Q: The target is a response regulator from Parasphingorhabdus sp., possibly a single domain of it: MARILIADDDALIGEVVSHILKERGHEVVVADDGAEALEMILLDRPDIIILDNLMPGLKGIEVFTRLQNRTTTATIPVIMLTAQTGRNHMVEAYDAGVTDYMTKPFEPACLADRISDIVDRKCRKLQSSEEPV

The starting design is an 85-residue minibinder: SIPERFFSIVLELAGEGKAELVEEFRRRFLELLENGASLEEFRKLFNEYFKKLTADLSEETRAKIAMQFFYFLQYTKSLVAARNQ

Modelled complex:
């Protein structure tokens, strides 16, 4: 199970994502803008962050950049959630270091599955580094 | 129809005291459709009425309404996409 922060000014998205991830047994907190998200992350580090790119004031990519500039938060997996669908936007996000990139509209179950994949990869990584071939 | 079912389910979940608000939402939704509104305009409308309808409701009821709004917004996006083809 993971502690997940979602930053999205869309109250509907925040509610839907929170609902489905809690049903999957995760803890979820919701931030309504980028500044609130940063404050929450620094106060109590989540295991995974979901960032909307378009928020009033501080945009998702700006939040991500600030997280990357701090050693305490640079390693937290980030999923970008965006209305843009172009392949070059996806490539640019992955090149910047985001863990995953999803377009809106999305299936809530698909997002929940990607969260599970991130948790599984993290667990598998730790086991691989300690186990002989 | 999908719109008629959506508004009926939302009224049932939100309660009869919200009937005027649901009807106002329906009217504005139909106006956006008639005017060829963008997806962003629909998203803003849905968020406005989601907040208005659910502000005083339980977390459980709000979640049920959120799922209805989410899938109806997906339906609305498909209508806009079809219109633009």
């Amino acid at each position: 199970m993971a502690r997940i922060l979602i930053a999205d000014d869309d109250a509907l998205i925040g509610e839907v994502v929170s609902h489905i991830l809690k049903e999957r047994g995760h803890e979820v907190v919701v931030a309504d803008d980028g500044a609130e998200a940063l404050e929450m992350i620094l106060l109590d580090r989540p295991d995974i962050i979901i960032l909307d790119n378009l928020m009033p004031g501080l945009k998702g990519i700006e939040v991500f950049t600030r997280l990357q500039n701090r050693t305490t938060t640079a390693t937290i997996p980030v999923i970008m959630l965006t209305a843009q669908t172009g392949r070059n936007h996806m490539v640019e996000a992955y090149d910047a270091g985001v863990t995953d990139y999803m377009t809106k509209p999305f299936e809530p179950a698909c997002l929940a599955d990607r969260i599970s994949d991130i948790v599984d990869r993290k667990c598998r990584k730790l086991q691989s580094s300690e186990e002989p071939v | 129809s999908i719109p008629e079912r959506f508004f009926s389910i939302v009224l049932e979940l939100a309660g009869e005291g919200k009937a005027e608000l649901v009807e106002e939402f329906r009217r504005r939704f139909l106006e956006l459709l008639e005017n060829g509104a963008s997806l962003e305009e629909f998203r803003k409308l849905f968020n406005e009425y989601f907040k208005k309808l659910t502000a005083d409701l339980s977390e459980e009821t709000r979640a049920k309404i959120a799922m209805q709004f989410f899938y109806f917004l997906q339906y609305t996006k498909s209508l806009v996409a079809a219109r633009n083809q």

How does it sit on the target?

A: The structures are models, and every effect on binding is predicted from them, not measured. Binder helix 3 lies by target Asp10, Ala11 and Leu12, with binder Arg43 forming a salt bridge to Asp10. Helix 4 spans the target helix bearing Glu15, Val16 and His19 and the loop around Pro105. Each design is built on and compared with the best so far, called the reference.

Q: Binder Gln74, in helix 4, rests on target Pro105 and hydrogen-bonds to the Phe106 backbone. Does Q74L make the binder less effective?

A: No, it is predicted to be more effective, and this becomes the reference. Leu74 keeps Pro105 without the hydrogen bond, and binder Asn47 loses its bond to target Asp10. However, binder Met67, Phe70 and Tyr71 gain contact with target Ile20, Pro105 and Pro108, respectively. Broader nonpolar packing probably outweighs the losses.

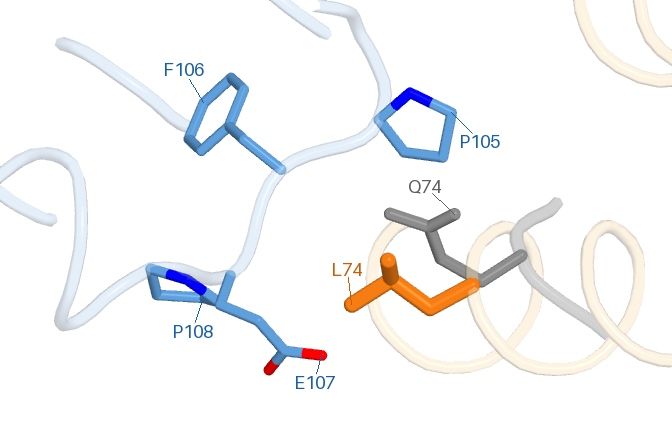
Q74L beside target Pro105 through Pro108, with the old side chain gray, the new one orange and target residues blue. These views use one predicted model apiece and draw its polar contacts as dashes; a bond that most other predictions lack is treated as absent in the text.

Q: Binder Lys51, in helix 3, leans on target Ala11. Does K51E reduce affinity?

A: Yes, predicted affinity falls sharply. Glu51 only grazes Ala11, and binder Asn47 loses its bond to that residue's backbone, though it regains target Asp10. A negative charge may be unwelcome near the target's acidic Asp10 and Glu15.

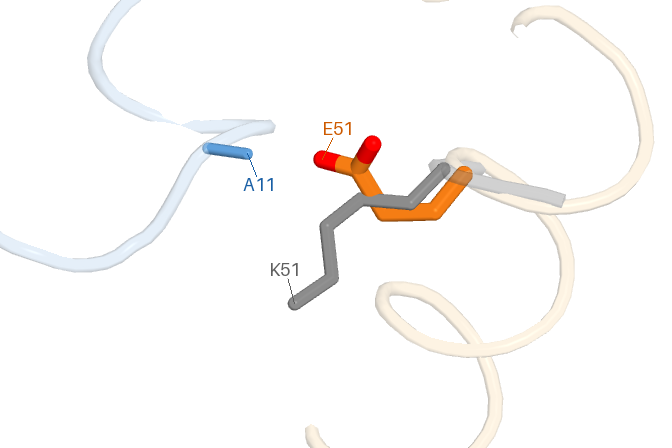
K51E beside target Ala11.

Q: Binder Asn47 touches target Asp10 and hydrogen-bonds to the Ala11 and Leu12 backbone, while binder Leu74 meets target Pro105. Would N47F+L74M tighten or loosen the grip?

A: Loosen it greatly, the predictions say. No reliable binding arrangement emerges. Phenylalanine cannot make asparagine's hydrogen bonds, but either swap could be responsible.

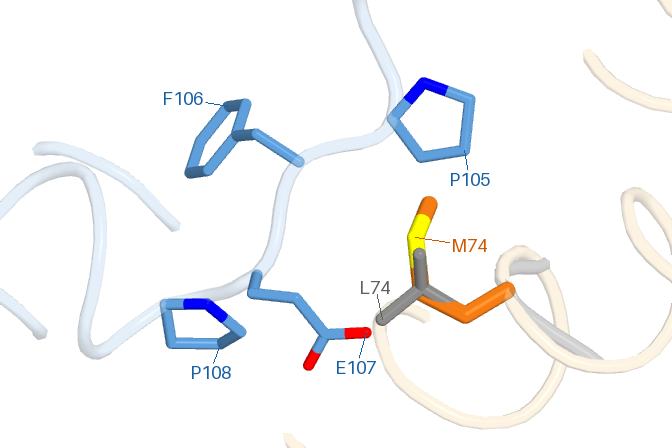
L74M laid onto the reference pose, near target Pro105 through Pro108.

Q: Binder Ala63, in helix 4, sits against target His19. What is the expected effect of A63R?

A: Essentially none is expected, so the reference stays. Arg63 still meets His19, while binder Met67 slips off target Ile20. The longer side chain seems to fit without adding anything useful.

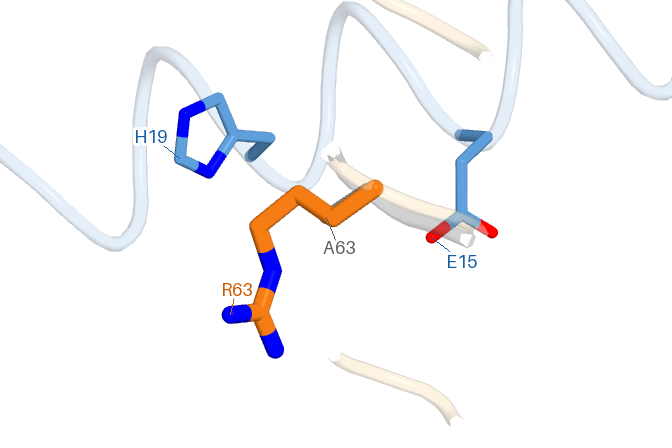
A63R beside target Glu15 and His19.

Q: Binder Phe70, in helix 4, nestles among target Ile13, Val16, Pro105, Phe106 and Pro108. Will the target be bound less tightly after F70Y?

A: Yes, less tightly in the model. Tyr70 keeps Ile13 and Val16 and hydrogen-bonds to the Phe106 backbone, but no longer packs against Phe106 or either proline. Accommodating the hydroxyl apparently costs more than the bond returns.

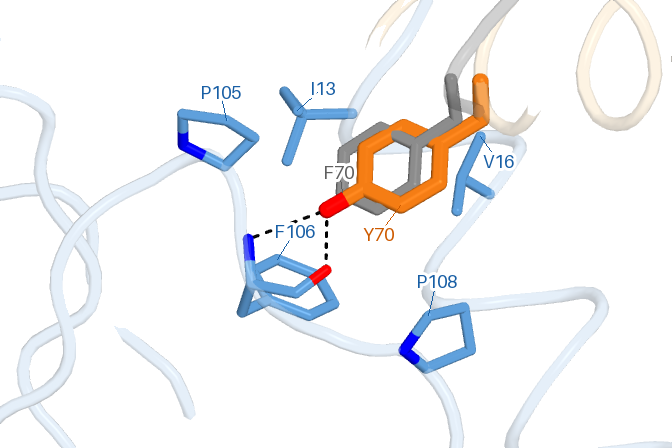
F70Y among target Ile13, Val16, Pro105, Phe106 and Pro108.

Q: Binder Leu73 and Leu74 both touch target Pro105. Does L73Y+L74Y render the binder less effective?

A: Yes, it is predicted to be far less effective. Tyr74 stays on Pro105, but Tyr73 finds no lasting contact. Leucines may fit this loop better than bulky rings, though the two effects cannot be separated.

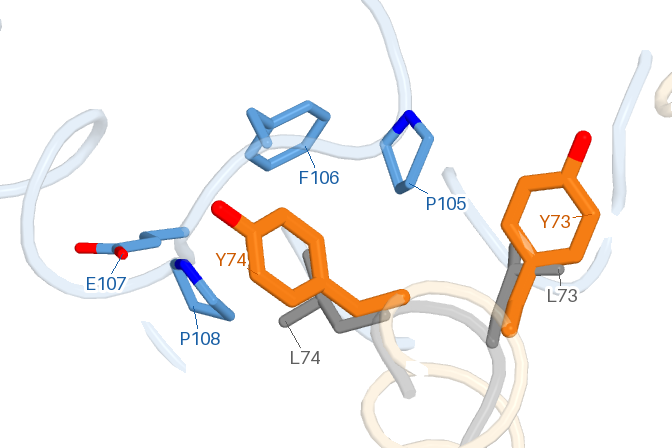
L73Y+L74Y beside target Pro105 through Pro108.

Q: Binder Phe70 bridges the target's helix and loop, and binder Leu73 adjoins target Pro105. Does F70L+L73Y lower affinity?

A: Yes, computed affinity drops steeply, and the binder's placement becomes uncertain. Removing the ring at 70 may leave a gap. Tyr73 also features in another poor design, but never alone.

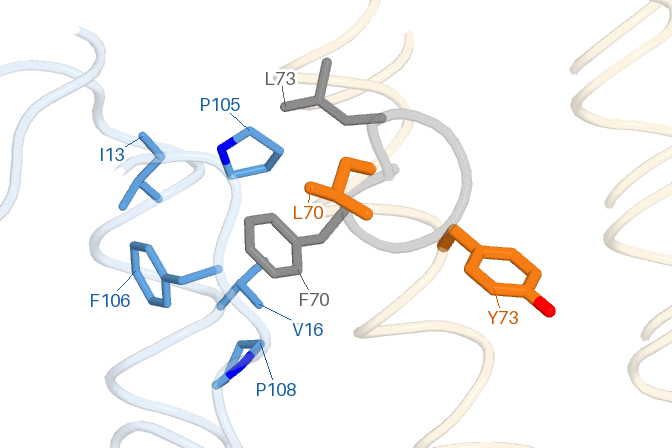
F70L+L73Y near target Ile13, Val16, Pro105, Phe106 and Pro108.

Q: Binder Phe46, in helix 3, just brushes target Leu12, and binder Leu74 covers target Pro105. Would F46W+L74T strengthen or weaken the hold?

A: The modelled hold is much weaker, with no trustworthy pose to inspect. Tryptophan might crowd its neighbours, or threonine, short and less suited to helices, might cover the proline poorly.

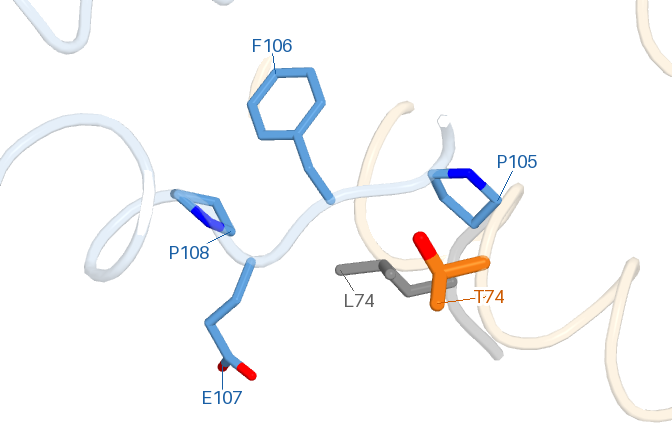
L74T beside target Pro105 through Pro108.

Q: In binder helix 4, Tyr71 lies on target Pro108 and Lys77 on target Pro105. In short, what should Y71K+K77M do?

A: It is expected to diminish binding greatly. Met77 retains Pro105, whereas Lys71 has no stable partner. Aromatic rings pack well against proline, so losing the tyrosine is a plausible cause, although it is not isolated.

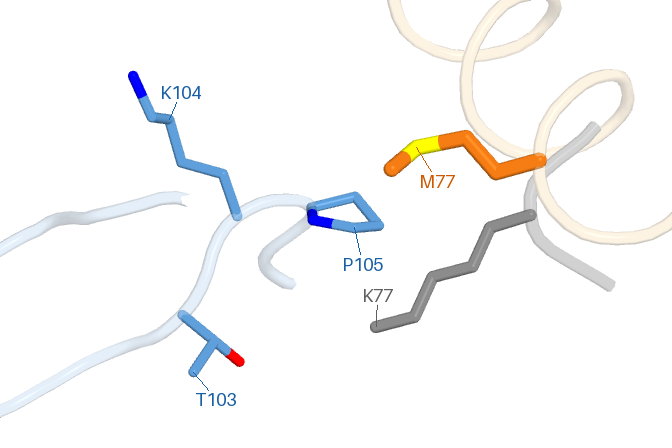
K77M beside target Thr103, Lys104 and Pro105.

Q: Binder Phe50, in helix 3, lies across target Ala11, Leu12 and Glu15. Is the target held less tightly after F50Y?

A: No, more tightly by prediction, making this the reference. Tyr50 keeps the same partners, while binder Arg62 loses its packing and salt bridge with target Glu15. A hydroxyl may suit this partly polar spot, but the contacts do not explain the gain.

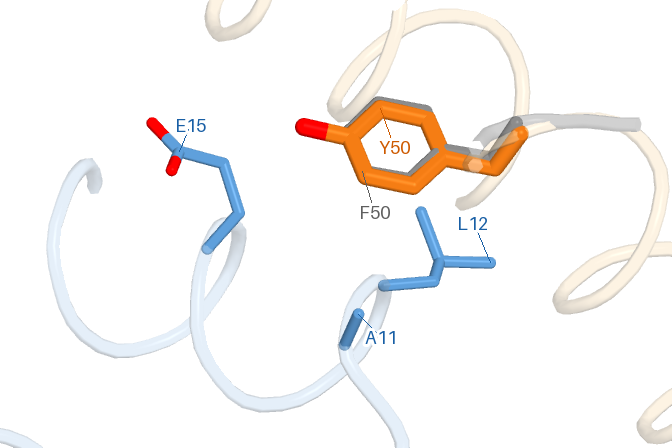
F50Y beside target Ala11, Leu12 and Glu15.

Q: Binder Leu39, in helix 3, hardly reaches target Pro105, and binder Phe70 still sits between target Ile13, Val16 and the loop. Does L39F+F70H make binding less effective?

A: Yes, predicted binding is weaker. Phe39 now meets Pro105. His70 gives up Ile13, keeps its other packing and hydrogen-bonds to the target's Phe106 backbone. Binder Asn47 loses its bond to target Leu12, which may reflect a shift of helix 3.

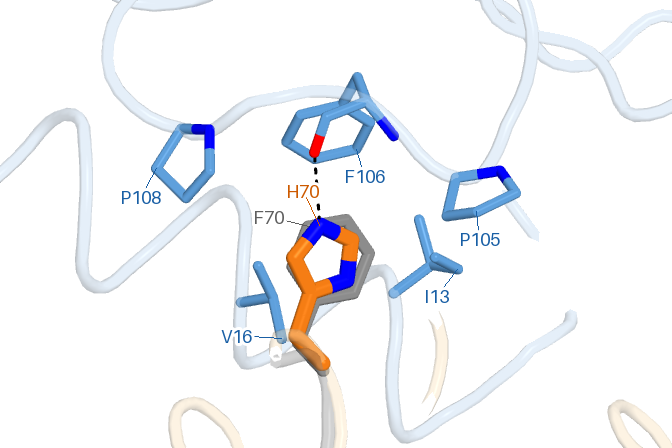
F70H among target Ile13, Val16, Pro105, Phe106 and Pro108.

Q: Binder Ala63 touches target His19. Does A63G reduce affinity?

A: Yes, the model has it falling. Gly63 loses His19 and merely skims target Glu15. Since alanine and arginine both serve, this position probably needs a side chain to reach His19, and glycine may also destabilize the helix.

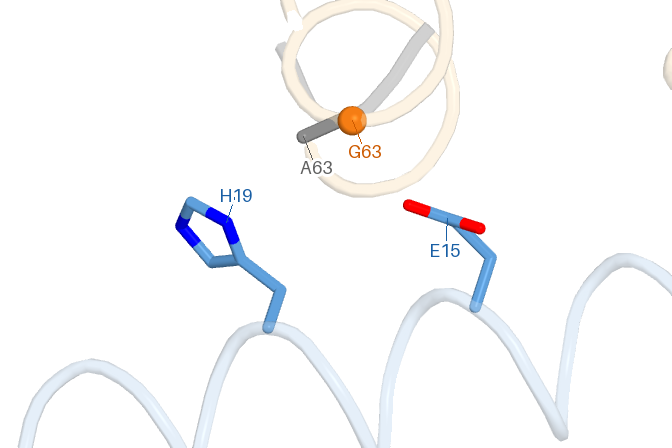
A63G beside target Glu15 and His19.

Q: Binder Phe70 contacts target Ile13, Val16 and the loop, while binder Arg83, late in helix 4, has no regular target partner. Would F70H+R83M tighten or loosen the grip?

A: Tighten it, as computed, and both swaps enter the reference. His70 again trades Ile13 for the Phe106 backbone bond, binder Leu74 gains target Phe106, and Met83 stays off the interface. Histidine may work because, unlike tyrosine, it bonds while keeping both prolines. Yet it fares worse alongside L39F, so the accompanying swap matters and histidine alone cannot take the credit.

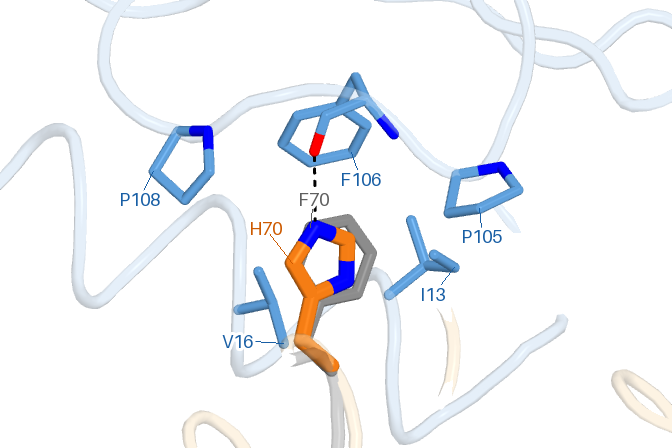
F70H with target Ile13, Val16, Pro105, Phe106 and Pro108.

Q: Binder Asn47 meets target Asp10 and bonds to the Ala11 and Leu12 backbone. Binder Thr54, also in helix 3, makes no consistent contact. What is expected of N47S+T54A?

A: It is expected to enhance binding, and becomes the reference. Ser47 hydrogen-bonds to Asp10 instead, Ala54 remains out of contact, and binder Lys51 leaves target Ala11. A small hydroxyl may suit the aspartate, and alanine may steady the helix. Either could contribute.

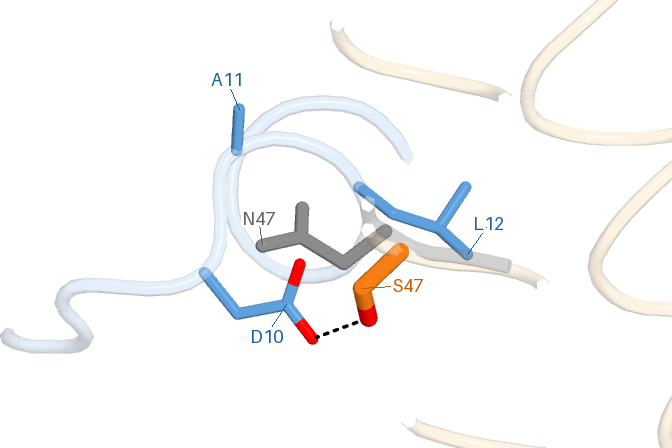
N47S beside target Asp10, Ala11 and Leu12.

Q: In binder helix 4, Arg62 now only grazes target Glu15, while Ala66 sits against it. Will binding be less tight after R62H+A66Y?

A: Yes, far less tight by prediction, and no dependable pose results. Tyrosine may be too large for the space alanine occupies, though His62 could share the blame.

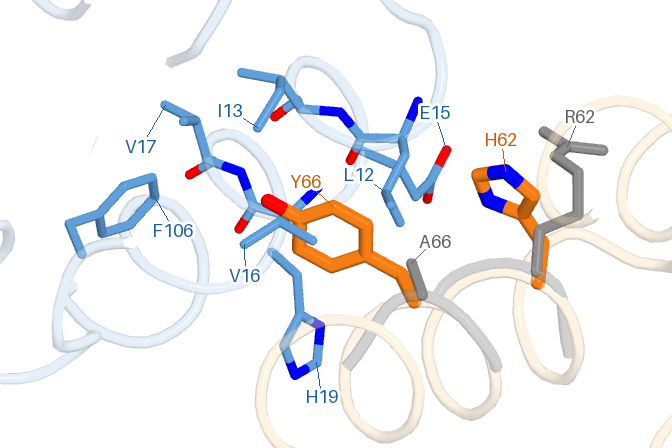
R62H+A66Y laid onto the reference pose, near target Leu12, Glu15, Val16 and His19.

Q: Binder Ala66 abuts target Glu15, and binder Leu74 now covers target Pro105, Phe106 and Glu107. Does A66V+L74K leave the binder less effective?

A: Yes, much less effective in the predictions, which cannot place it with confidence. Branched valine may crowd the target helix, or lysine may bring charge onto a largely nonpolar patch.

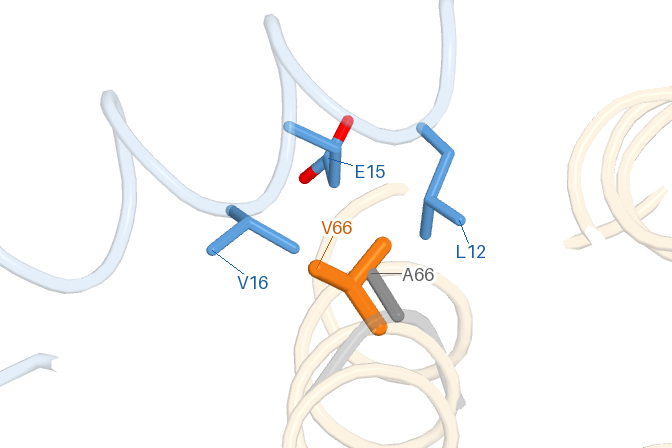
A66V laid onto the reference pose, near target Leu12, Glu15 and Val16.

Q: Which design is best overall?

A: The one carrying N47S+F50Y+T54A+F70H+Q74L+R83M. It is predicted to bind far better than the start, with a confidently modelled interface.

Its sequence is: SIPERFFSIVLELAGEGKAELVEEFRRRFLELLENGASLEEFRKLFSEYYKKLAADLSEETRAKIAMQFHYFLLYTKSLVAAMNQ

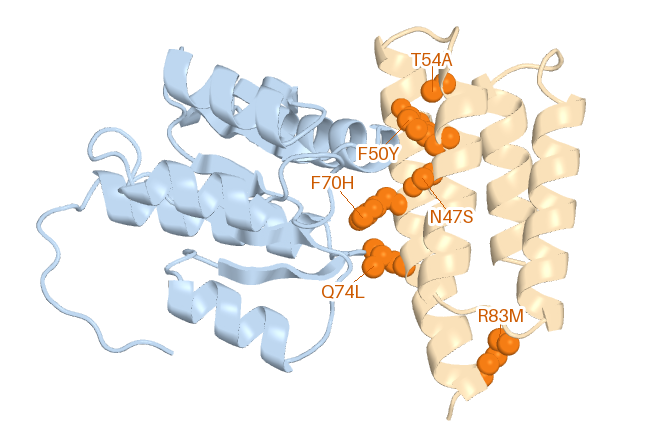
The whole final complex, with the target pale blue, the binder pale orange and side chains that differ from the start as orange spheres.

Q: What does this target want from a binder?

A: The predictions favor close packing over target Pro105 through Pro108, supplied by binder Tyr71, Leu73, Leu74 and Lys77, with a ring at 70 that keeps both prolines. Along the target helix, they favor binder Tyr50 and Phe69 on target Leu12, Met67 across target Val16, His19 and Ile20, and small Ala63 and Ala66 against target His19 and Glu15. Target Asp10 takes polar partners, binder Arg43 and Ser47. Leu74 and Tyr50 have the clearest support, since each improves predicted binding as a lone swap.

The predictions disfavor glutamate at binder position 51, glycine at 63 and tyrosine at 70. Paired swaps also caution, less conclusively, against bulk at 47, 66 or 73, losing the ring at 71, and replacing Leu74. Around the target's loop, a hydrogen bond seems worth having only if the packing survives.